# Recognizing a loop-rich surface on a Prunus SCP domain

A site built mostly from loops poses a mixed chemical problem. Its exposed peptide groups and polar side chains already have partners in water, while its nonpolar groups lie on an irregular surface that a binder must fit. An SCP domain-containing protein from Prunus presented such a site to a 78-residue minibinder. All structures and binding effects described here were predicted by computation, and none was measured.

Target sequence: MGSVAKFLLAFLCINIWPQATEALRFQFRVQTANAHDFLRVHNNARKQIGLPPLEWDEKLAEFARHTANLRAVSGCGMIHSNGPYGENIFWGGGKQLWGGRFAVKSWSHEKKFYNHKTNSCVPGHMCGHYTQIVWKDTKRVGCARAACTNGGGHLIICNYDPPGNWLGEKPY

Starting binder: MSYTLDLGPDEDAADGITFRLRLHPDGTIQLRRVDNRPPSPAEVERVRRRVRRHRLYPALLRRARPGRPVEVTYRVPA

Modelled complex:
């Protein structure tokens, strides 16, 4: 069974005022400063099964950021983009400061429900976030975090290229 | 070489399921659900059938090459 529904209005902190460019640059710097944490946890999961590491891709991170911004002002719903990339979405509620490391670890923990021999998931559970992280043909990742507008949590999105999770194919 | 095309009957049913497809020159259609869930056998059969019957399918198939399938998007209305 999937994540609990969370519908808090949120907006990534882009404010349009005379100094918006400088504020946007500071916020983008904060987001890119977290890129190392996102990448490290992905690559720890991949190393466990002998896969080459993913590379950070700022184009994918910008795409993830745009999606997170849109969802942040419309209830922080875990609504996928219409882009061509693989996509993992996490939402964490409350006053807790949810980080990228936690989100990626949460997705990676789905490994315990994944049966590699049969390429299947324990019924009632989700494995598709994990299988995307460890998709052998995926080369690049980019991620972003957005704060929900009403202080009701955080949305974390990662995009992957090439996308994984093709029906009938094993991730590794 | 890949393109993103929307082959659905509508631009977007508000809660429709979105599939990403790879069309191979041998007629094979790979698919995935965007939400990372496995599609049901009924969904797979319906998507493949509707795509193969789509007016644009022959033209898209002619663009597919070994190692370079045509990538398309198909939305299934809710």
């Amino acid at each position: 069974m999937g994540s609990v529904a969370k519908f808090l209005l949120a907006f990534l902190c882009i404010n349009i005022w005379p100094q918006a460019t400088e504020a946007l640059r500071f916020q983008f710097r904060v987001q890119t400063a977290n890129a190392h944490d996102f990448l490290r946890v992905h690559n720890n999961a991949r190393k466990q099964i002998g896969l080459p590491p993913l590379e950070w891709d700022e184009k994918l991170a910008e795409f993830a950021r745009h999606t997170a911004n849109l969802r942040a002002v419309s209830g922080c719903g875990m609504i996928h983009s219409n882009g061509p990339y693989g996509e993992n979405i996490f939402w964490g509620g409350g006053k807790q400061l949810w980080g990228g490391r936690f989100a990626v670890k949460s997705w990676s923990h789905e490994k315990k429900f994944y049966n590699h021999k049969t390429n299947s998931c324990v019924p009632g559970h989700m494995c598709g976030h994990y299988t995307q992280i460890v998709w052998k043909d995926t080369k690049r990742v980019g991620c972003a975090r957005a704060a929900c507008t009403n202080g009701g949590g955080h949305l974390i999105i990662c995009n992957y290229d090439p996308p994984g999770n093709w029906l009938g194919e094993k991730p590794y | 070489m890949s393109y993103t095309l929307d082959l659905g009957p509508d631009e977007d049913a508000a809660d429709g399921i979105t599939f990403r497809l790879r069309l191979h020159p041998d007629g094979t259609i790979q698919l995935r659900r965007v939400d990372n869930r496995p599609p049901s056998p009924a969904e797979v059969e319906r998507v493949r059938r509707r795509v193969r019957r789509h007016r644009l399918y022959p033209a898209l198939l002619r663009r597919a090459r070994p190692g370079r399938p045509v990538e398309v998007t198909y939305r299934v209305p809710a």

The starting design met the target mainly through its third strand and the following loop. Each round introduced mutations into the baseline, meaning the best design so far. Residues numbered 80 and above belong to the target, and those numbered lower to the binder.

## 1. R22I+V44F

Binder Arg22 lay against target Trp166, and Val44, in the helix, against Leu167. The pair was computed to be strongly unfavorable. No reliable binding arrangement emerged, so lost coverage of the tryptophan and crowding by phenylalanine remained only possibilities.

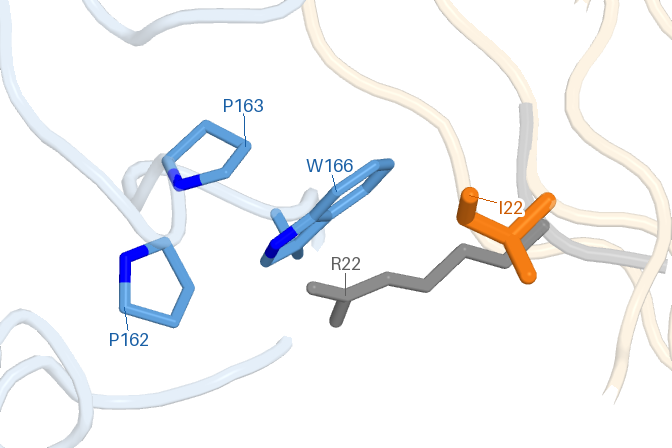
R22I near target Pro162, Pro163 and Trp166, with the old side chain gray, the new one orange and target residues blue. Dashes in these pictures mark polar contacts in a single prediction; the text counts only contacts that most of the models share.

## 2. L5V+V76I

Neither Leu5, in the first strand, nor Val76, in the fourth, made lasting contact with the target. The modelled interface improved, and both mutations entered the baseline. The new side chains also stayed clear of the target, while Arg20 ceased to rest on Pro84. These contacts did not explain the gain.

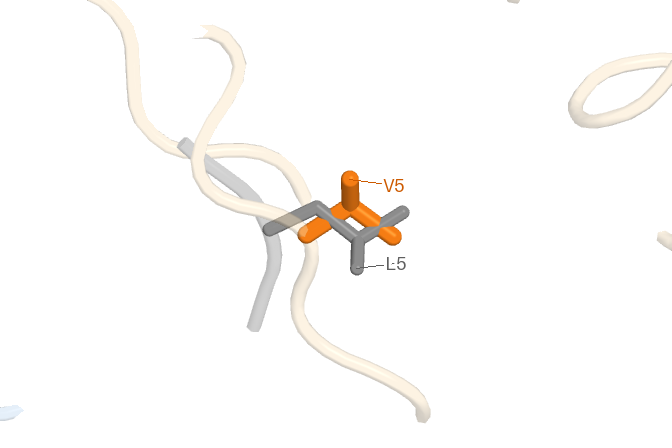
L5V, with no target residue near enough to draw.

## 3. T18V+P39M

Thr18, in the second strand, had no stable target partner, whereas loop residue Pro39 touched Leu167. The mutations were predicted to be beneficial and were both kept. Met39 still met Leu167, and its flexible, nonpolar chain may have fitted the leucine better, although the strand-favoring Val18 could also have contributed.

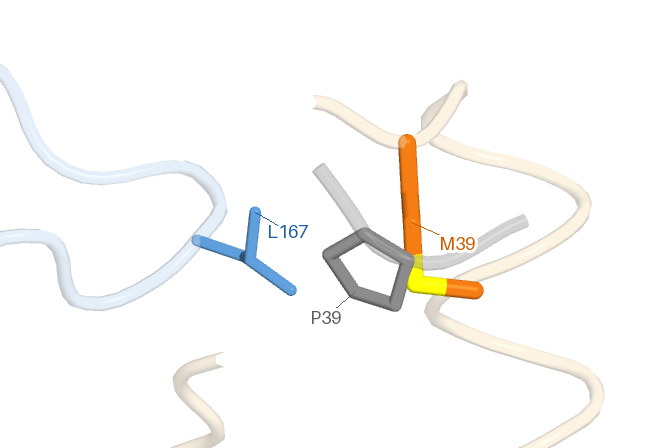
P39M beside target Leu167.

## 4. L31E+R32M

In the third strand, Leu31 touched Leu167 and shared a backbone hydrogen bond with it. Arg32 bonded to the Pro84 backbone and lay against Pro163 and Trp166. Replacing both was expected to reduce affinity sharply. The complex could no longer be modelled with confidence, perhaps because a charge had been placed beside leucine and a hydrogen-bond donor removed.

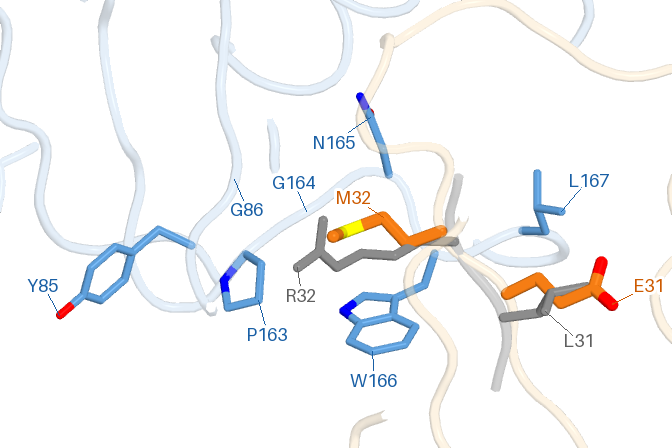
L31E+R32M with target Tyr85, Pro163, Trp166 and Leu167.

## 5. L21V+V47Y

Leu21, in the second strand, only grazed Trp166, and helical Val47 had no persistent target contact. This combination was computed to be favorable and became the baseline. Neither new residue engaged the target steadily, and Leu31 lost its packing against Leu167 while keeping the backbone bond. The benefit may have arisen within the binder's own fold.

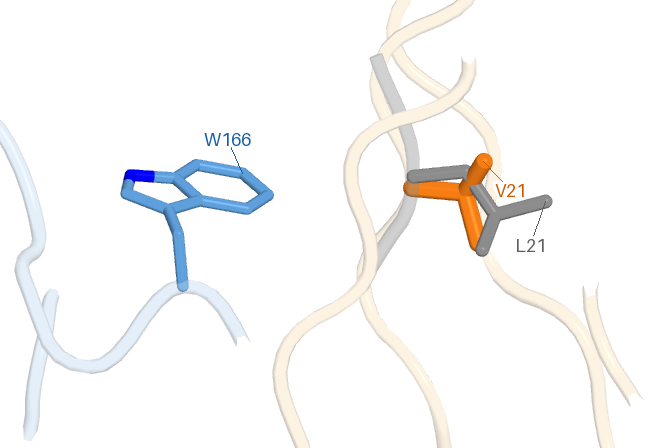
L21V near target Trp166.

## 6. R20H+N36M

In this baseline, Arg20 reached from the second strand to hydrogen-bond with the backbone of Ser81, Asn82 and Gly83. Loop residue Asn36 bonded to Asn88, Asn165 and the Glu87 backbone, and touched Gly128. The modelled interface deteriorated markedly. His20 kept only the Gly83 bond, and Met36 lay against Gly128 and His129 without hydrogen bonds. Arg32, Arg37 and Met39 also lost contacts. Packing apparently could not replace the two polar networks.

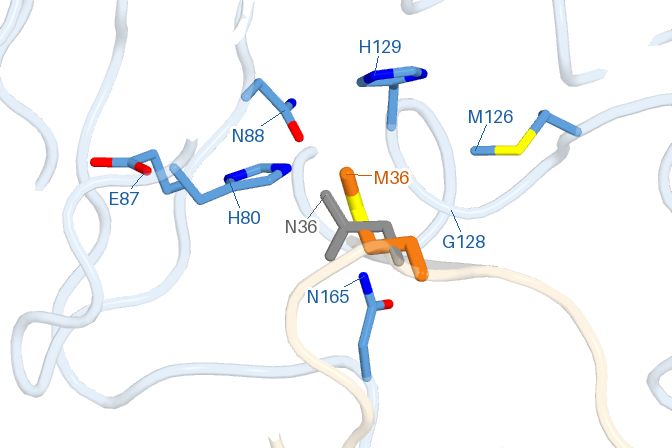
N36M among target Glu87, Asn88, Gly128, His129 and Asn165.

## 7. V34L+N36V

Loop residue Val34, which touched His80 and bonded to it through its own backbone, was changed together with Asn36, the partner of Glu87, Asn88 and Asn165. The result was predicted to be highly deleterious. Leu34 retained packing alone, and Val36 met only Gly128 and His129. The loop had probably lost its polar anchoring, since Arg37 and Met39 also left their partners.

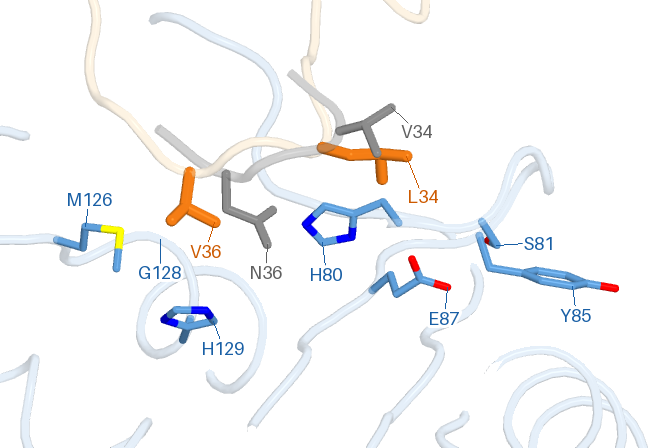
V34L+N36V with target His80, Glu87, Gly128 and His129.

## 8. R20Y+N36Y

Tyrosines replaced Arg20, which held the Ser81–Gly83 backbone, and Asn36, which bridged Glu87, Asn88 and Asn165. A large reduction in affinity was expected. Tyr20 bonded only to Asn82. Tyr36 kept bonds to Glu87 and Asn88 but merely touched Asn165, and Arg32 lost its Pro84 bond. Hydrogen-bonding ability thus seemed insufficient without the original size and geometry.

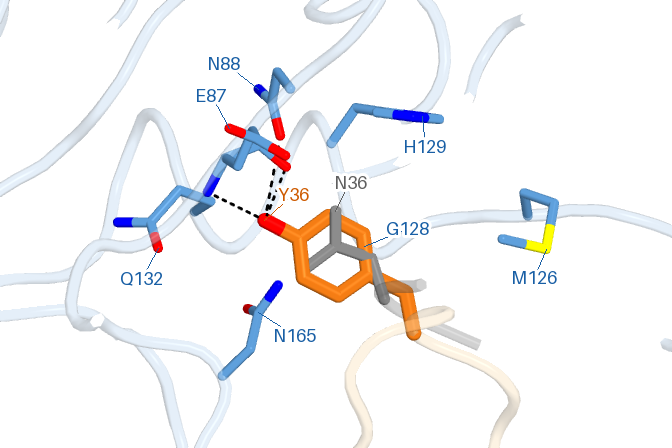
N36Y among target Glu87, Asn88, Gly128, His129 and Asn165.

## 9. G8P+V34A

Gly8 sat in a loop without steady target contact, while Val34 engaged His80. The pair was computed to be unfavorable. Ala34 only brushed His80 and Asn82, and Arg20 lost its bond to the Asn82 backbone. A methyl group may have been too small here, though strain from Pro8 could not be excluded.

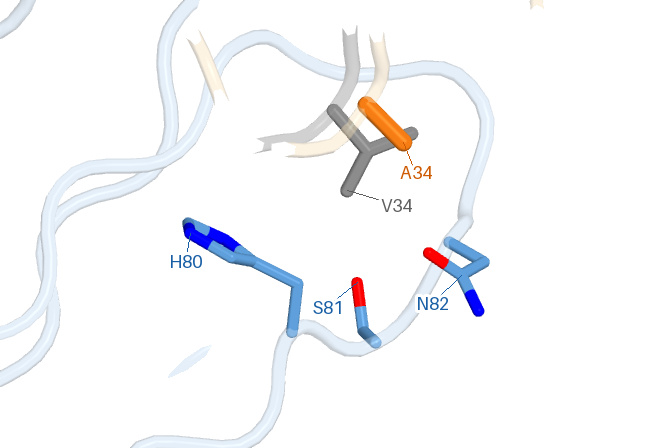
V34A beside target His80, Ser81 and Asn82.

## 10. L31K+V34Y

Leu31 paired with the Leu167 backbone, and Val34 rested on His80. Their replacement was predicted to be severely deleterious. No dependable complex was obtained, leaving the cause uncertain. Charge near Leu167 or a bulky ring near His80 might each have disturbed the fit.

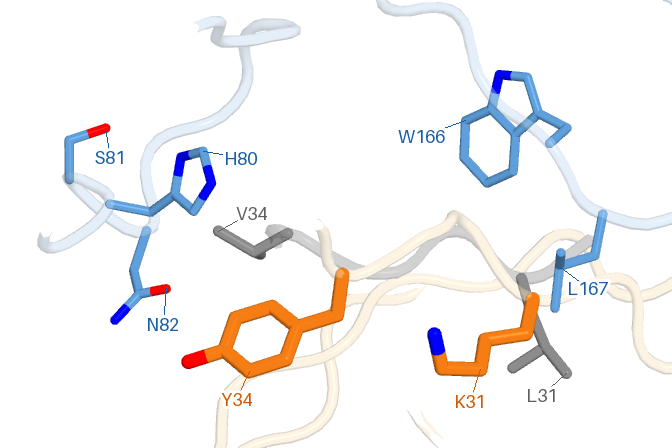
L31K+V34Y with target His80, Trp166 and Leu167.

## 11. L31Y+R37L

Leu31 supplied the backbone bond to Leu167, and loop residue Arg37 lay along Met126. With these mutations the modelled interface deteriorated. Yet Tyr31 kept the bond and added packing against Leu167, and Leu37 still met Met126. The contacts offered no clear reason for the loss.

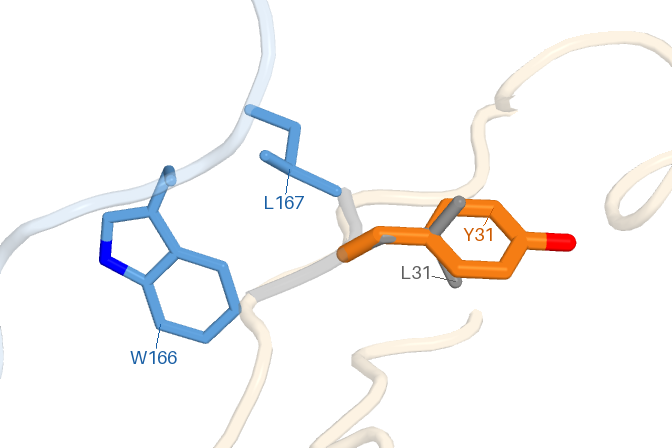
L31Y beside target Trp166 and Leu167.

## 12. F19K+R37H

Phe19, in the second strand, made glancing contact with Leu167, while Arg37 touched Met126. The change was computed to be very unfavorable. Lys19 found no steady partner, His37 stayed on Met126, and Val34 lost its packing against His80, although Leu31 regained its own against Leu167. Exchanging an aromatic residue for a charged one may have unsettled the binder's core.

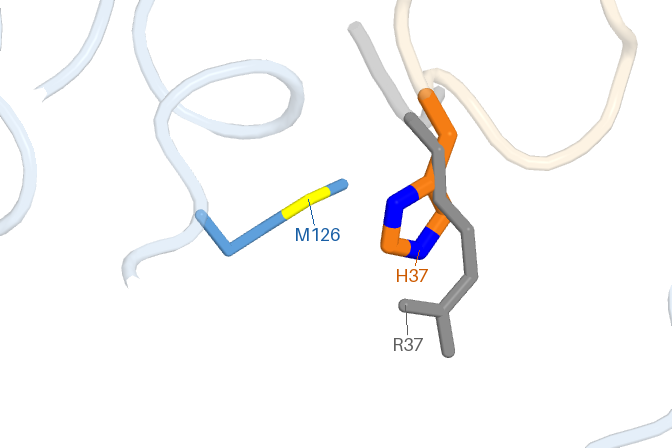
R37H beside target Met126.

## 13. R37G+M39F

Arg37 and Met39 rested on Met126 and Leu167, respectively. Mutating both was expected to reduce affinity greatly. Phe39 still reached Leu167, but Gly37 left Met126, and Arg20 and Arg32 lost bonds to the target backbone. Glycine, lacking a side chain, may have loosened the loop, but its effect could not be separated from that of Phe39.

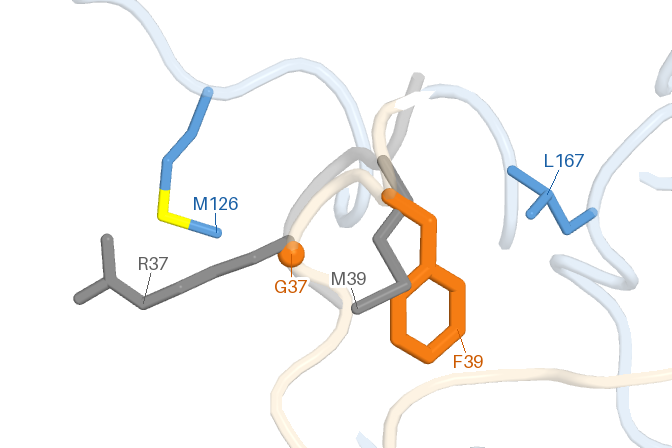
R37G+M39F with target Met126 and Leu167.

## 14. V21L+Q30V

Val21, which had no lasting target contact, reverted to leucine. Gln30, in the third strand, had touched Trp166 and hydrogen-bonded to Glu169. The pair was predicted to be strongly deleterious. Leu21 again grazed Trp166, and Val30 kept the tryptophan contact but could not bond to Glu169. That loss was a plausible cause, alongside the partial reversal of round 5.

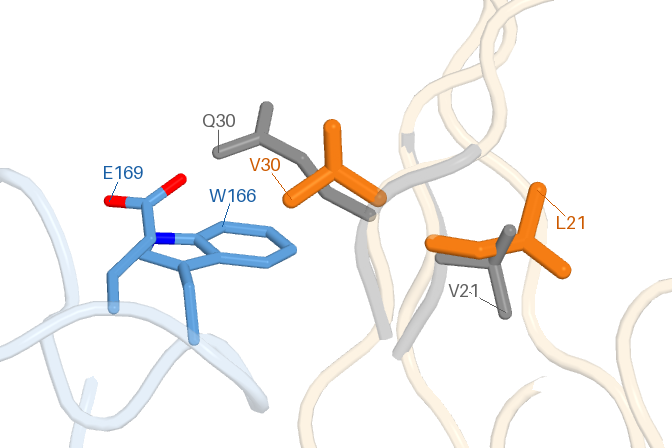
V21L+Q30V with target Trp166 and Glu169.

## 15. T28S+M39F

Thr28, in the third strand, lacked a stable target partner, and Met39 touched Leu167. The modelled interface deteriorated substantially. Phe39 kept the leucine contact and Leu31 regained it, while Arg20 gained packing against Pro84 but lost its bond to the Asn82 backbone. Together with round 13, this suggested that a bulky ring fitted poorly at position 39, though M39F was never tested alone.

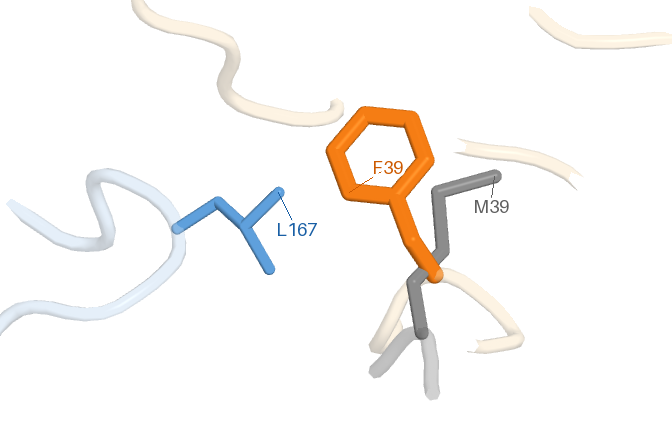
M39F beside target Leu167.

## The resulting design

The best design was the baseline established in round 5, carrying L5V+T18V+L21V+P39M+V47Y+V76I. It was computed to be far more favorable than the start, with a confidently modelled interface.

Final binder: MSYTVDLGPDEDAADGIVFRVRLHPDGTIQLRRVDNRPMSPAEVERYRRRVRRHRLYPALLRRARPGRPVEVTYRIPA

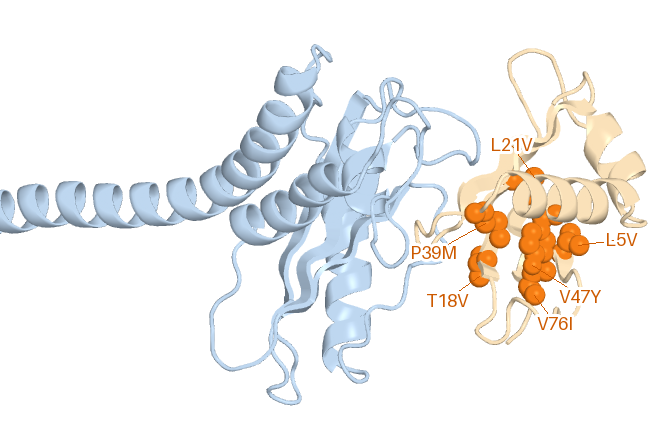
The final complex, with the target pale blue, the binder pale orange and side chains that differ from the start as orange spheres.

## What the target favored

The predictions favored well-placed polar side chains on the binder: Arg20 and Arg32 for the exposed target backbone between Ser81 and Tyr85, a compact Asn36 amide among Glu87, Asn88 and Asn165, and Gln30 for Glu169. Leu31 paired with the Leu167 backbone. Around these bonds, Arg22, Gln30 and Arg32 covered Trp166, a modestly sized Val34 fitted His80, the long Arg37 lay along Met126, and nonpolar Met39 and Val44 met Leu167.

The predictions disfavored designs with nonpolar replacements at positions 30, 32 or 36, charge at 19 or 31, aromatic rings at 20, 34, 36, 39 or 44, or shorter residues at 22 or 37. Because mutations came in pairs, these individual preferences remained inferences. The computed gains came from designs that preserved the polar side chains at the interface and made largely hydrophobic adjustments at its edge or away from it.